A protein surface that mixes oily side chains with charged ones poses a double problem: a binder must cover the nonpolar patches without stranding polar groups away from water. The target here, a bacterial PIN domain-containing protein, presented such a surface to a helical minibinder of 76 residues. All structures and binding effects described here were predicted by computation, not measured.

Target sequence: MLKVVLDTNVLISAILFGGKPRQILEKAIRGEIRLCLSEPILEELGGVLRRSKFDYSPEMIQFILTELTGIADFVNPSETIDIVLEDPDDNRILECAVGAEANYIITGDFHLRKLSRYRNIEVLNVVEFLTRYS

Starting binder: PTKEEKEEPTIMHEMVKALLIVMRNPDDPELIREAIRKTKELIEKYPDREAVKYVKDLLEWIKNRLKYVEKKQAAQ

Each round made one substitution in the working design, the best binder up to that point. The first was R24L in helix 1, where the arginine formed a salt bridge with target E67 and lay against G70 and I71. The result was a large predicted loss. Leucine still touched G70 and I71 but not E67, suggesting that nonpolar contact could not replace the charge pair.

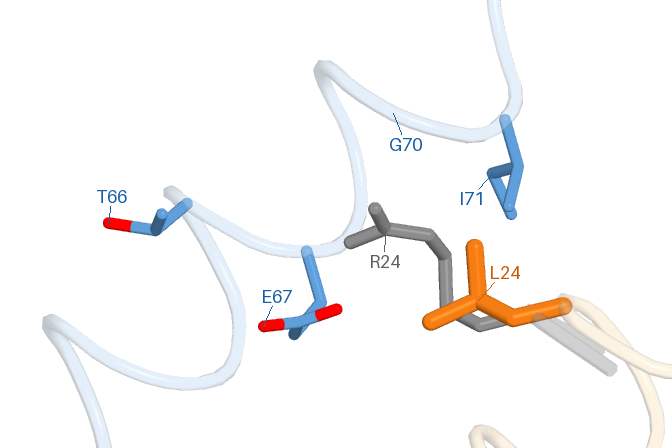
R24L beside target E67, G70 and I71, with the old side chain gray, the new one orange and target residues blue. These views use one predicted model apiece and draw its polar contacts as dashes; only those that persist from model to model count as bonds in the text.

Round two, P9S, replaced a helix 1 proline that rested on target loop residues F54 and D55. The calculation favored it, and S9 entered the working design. Serine gave up D55 but stayed against F54 and hydrogen-bonded to its backbone, probably anchoring the helix to the loop.

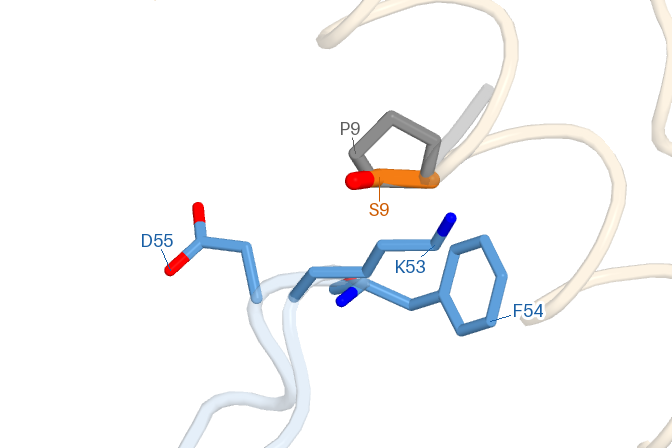
P9S near target K53, F54 and D55.

In helix 3, D57W replaced an aspartate that hydrogen-bonded to the backbone of target G19 and paired with R22. This was disfavored. Tryptophan made neither interaction and only grazed target F17, while binder L58 lost contact with target R22. The spot appeared to suit a small, negative hydrogen-bond acceptor.

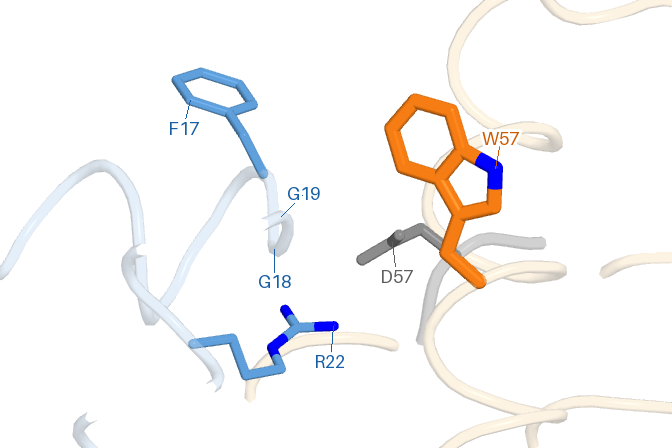
D57W with target F17, G18, G19 and R22.

K17L exchanged a helix 1 lysine lying against target M60. The prediction hardly moved, so lysine stayed, as the existing residue did after every neutral round. Leucine reached target F63 as well as M60, but binder V16 lost M60 as H13 gained it, perhaps an even trade.

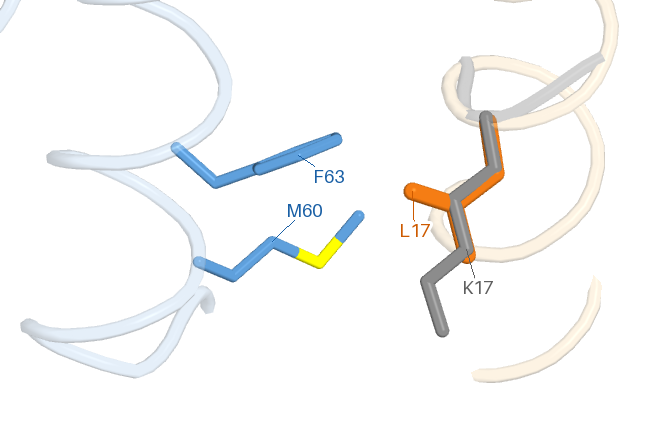
K17L beside target M60 and F63.

Y68F removed the hydroxyl from a helix 3 tyrosine that leaned on target R30. The calculation was indifferent. Phenylalanine only brushed R30, so neither the hydroxyl nor close packing seemed important here.

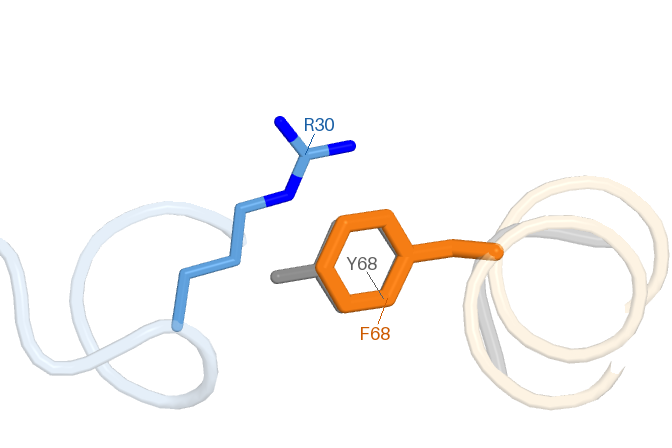
Y68F next to target R30.

Round six tried R65H in helix 3, where the arginine touched target I29 and sat near the positive charge of R30. It brought a predicted gain and was carried forward alongside S9. Histidine kept the I29 contact and hydrogen-bonded to R30; being mostly uncharged, it likely turned a repulsion into an attraction. Binder D57 also gained contact with target G18, and binder W61 a hydrogen bond to the backbone of target R22.

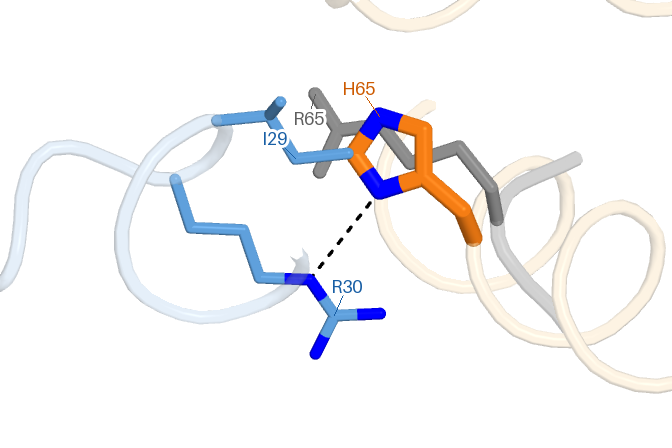
R65H with target I29 and R30.

L20I moved the branch point of a helix 1 side chain that met target F63, I64 and E67. Predicted binding stayed level. Isoleucine held the same partners while nearby contacts reshuffled, so either aliphatic shape apparently fitted.

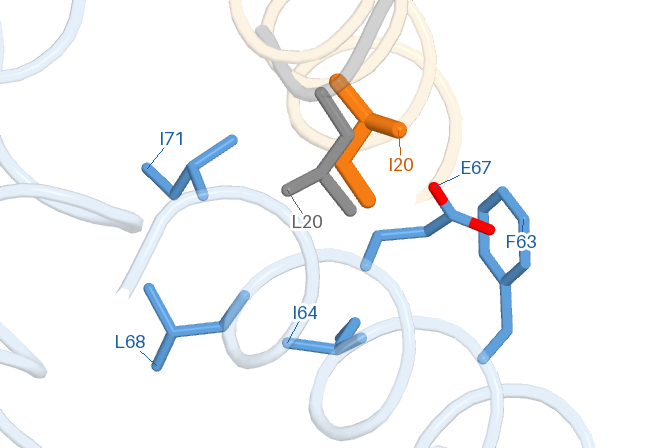
L20I among target F63, I64, E67, L68 and I71.

M23K replaced the helix 1 methionine nestled against target L25, I29 and I71. The calculation strongly disfavored it. The variant could not be placed reliably on the target, leaving its contacts unknown, but burying a charge among these nonpolar residues would plausibly be costly.

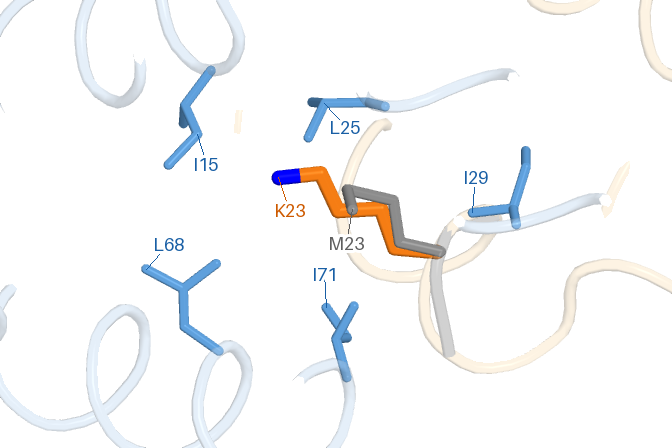
M23K, laid onto the earlier design's pose, among target I15, L25, I29, L68 and I71.

L31K altered a helix 2 leucine that had no consistent contact with the target. No appreciable change was predicted. Lysine found no lasting partner either, presumably because the position lay outside the interface.

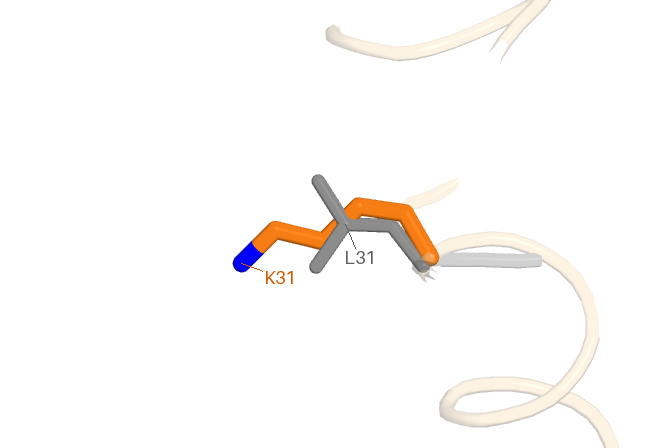
L31K, with no target residue close enough to be drawn.

Round ten, K17M, returned to the lysine on target M60 and came out neutral in the calculation. Methionine added target F63, as leucine had, but any benefit may have been offset as binder R24 slipped off target G70 and I71.

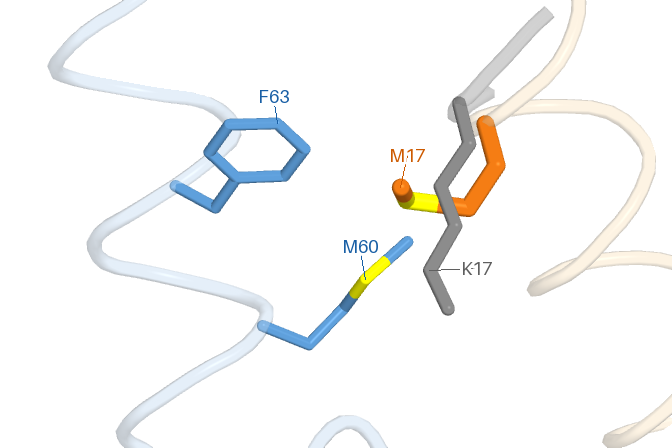
K17M near target M60 and F63.

M15F put an aromatic ring in place of the helix 1 methionine touching target L16. A predicted loss followed. Phenylalanine still met L16, but binder M12, V16 and D57 parted from target F17, I15 and G18, respectively. The rigid ring probably disturbed packing that flexible methionine allowed.

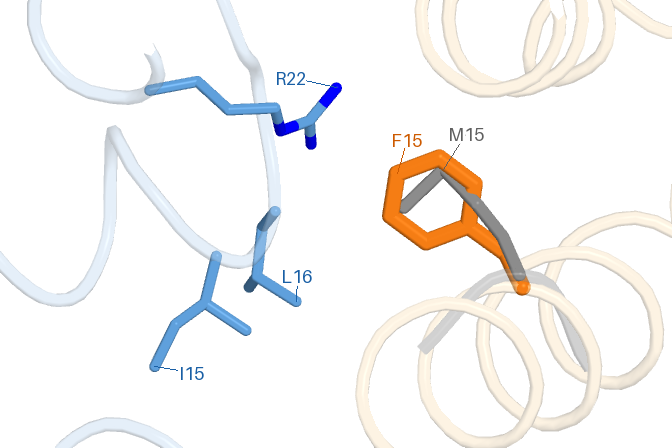
M15F with target I15, L16 and R22.

K17Y offered target M60 a tyrosine in place of the lysine. The computed outcome was essentially unchanged. The ring touched both M60 and F63, while binder H65 lost its hydrogen bond to target R30. Reaching F63 from this position had brought no net benefit with leucine, methionine or tyrosine.

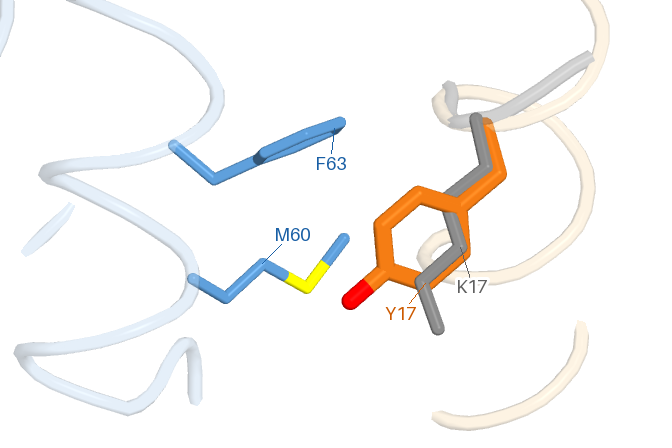
K17Y alongside target M60 and F63.

V22E replaced a helix 1 valine that only skimmed target I29. The predicted loss was large. Glutamate lay against I29 but brought its negative charge near target E26, and the hydrogen bond from binder H13 to target F54 disappeared, along with some packing by binder V16 and R24. Repulsion may have shifted the helix, letting a marginal position affect distant contacts.

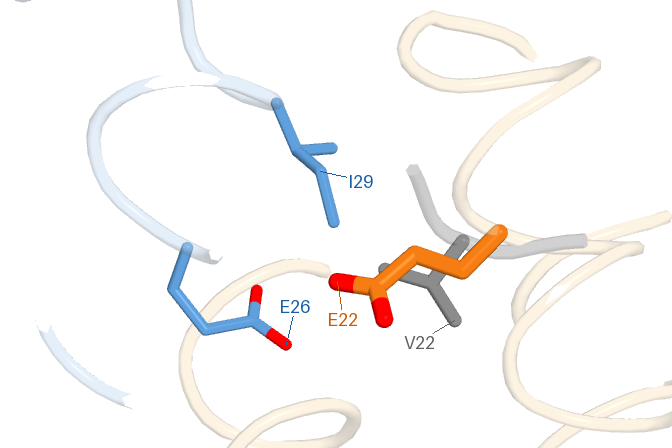
V22E beside target E26 and I29.

E8A shortened a helix 1 glutamate in faint contact with target F54. It was neither favored nor disfavored. Alanine settled against F54, but a methyl group presumably covered too little surface to matter.

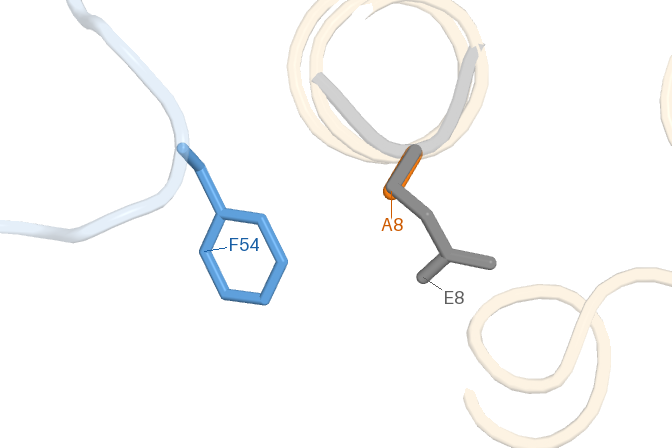
E8A next to target F54.

With M15W, the methionine on target L16 became tryptophan. This was heavily disfavored by the calculation. Tryptophan touched target I15 as well as L16, yet binder M12 lost target L16 and F17, and binder S9 no longer packed against target F54. Together with M15F, this suggested that the larger the ring here, the more it displaced its neighbors.

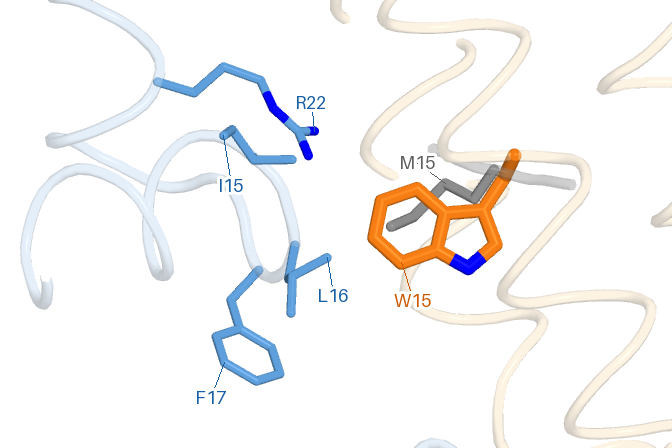
M15W among target I15, L16, F17 and R22.

L58A trimmed a helix 3 leucine resting on target R22. The prediction held steady. Alanine scarcely reached R22, but binder L19 and M23 now contacted it, which may have compensated. Binder W61 meanwhile switched its hydrogen bond from the backbone of target R22 to E26.

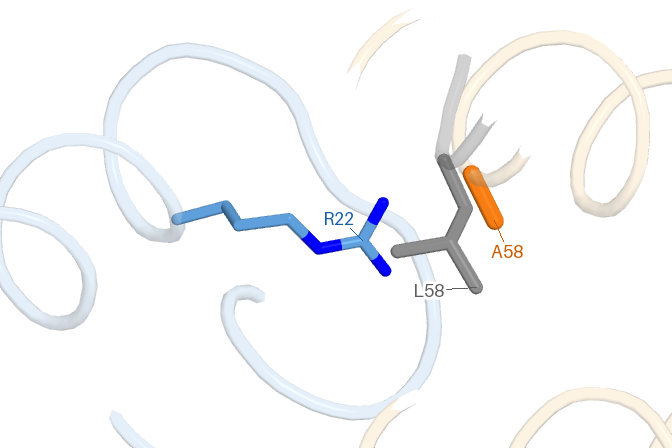
L58A near target R22.

P26K changed a binder loop proline lying on target I29, and made no real difference to predicted binding. Lysine preserved that contact, likely through its hydrocarbon stem. Binder H13 gained a hydrogen bond to the backbone of target D55, while binder H65 lost its bond to target R30.

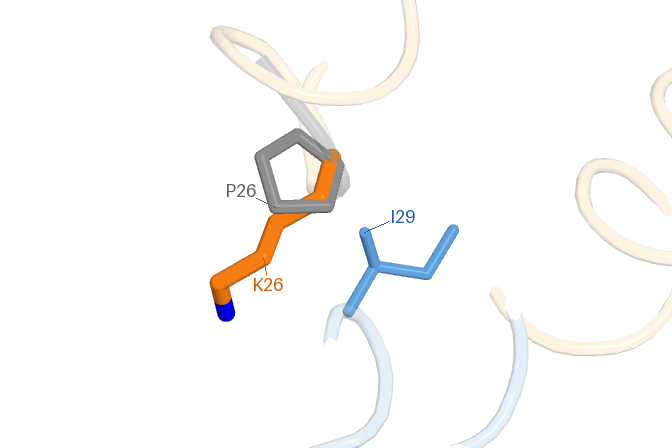
P26K beside target I29.

Y68W enlarged the helix 3 tyrosine against target R30. The calculation rated it on a par with the working design. Tryptophan lay on R30 too, and with Y68F also neutral, the choice of aromatic ring seemed unimportant.

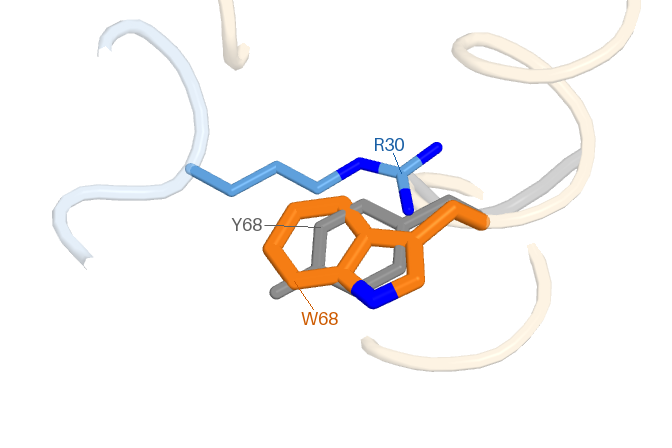
Y68W with target R30.

The best design overall carried P9S and R65H, which together gave a large predicted gain over the start and a confidently modelled interface.

Final binder: PTKEEKEESTIMHEMVKALLIVMRNPDDPELIREAIRKTKELIEKYPDREAVKYVKDLLEWIKNHLKYVEKKQAAQ

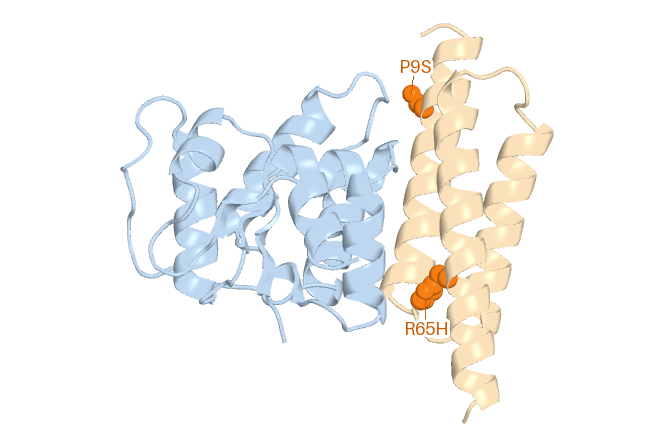
The final complex, with the target pale blue, the binder pale orange and the side chains changed by P9S and R65H as orange spheres.

The predictions favored a nonpolar face on binder helix 1: M12, M15, V16 and L19 covered the target stretch from I15 to F17, binder L20 met target F63 and I64, and binder M23 met target L25, I29 and I71. Matched polar groups bordered this face. Binder S9 and H13 hydrogen-bonded to the backbone of target F54, a positive R24 paired with target E67, and a small, negative D57 engaged target G19 and R22. Farther along helix 3, binder W61 spread its ring over the target helix between R22 and I29, and histidine suited binder position 65 better than arginine.

Binder positions 8, 17, 20, 26, 31, 58 and 68 tolerated the substitutions tried, without predicted benefit even when contacts were added. The calculations argued against aromatic bulk at 15, lysine at 23, trading the salt bridges at 24 or 57 for nonpolar side chains, and placing like charges near target E26 or R30.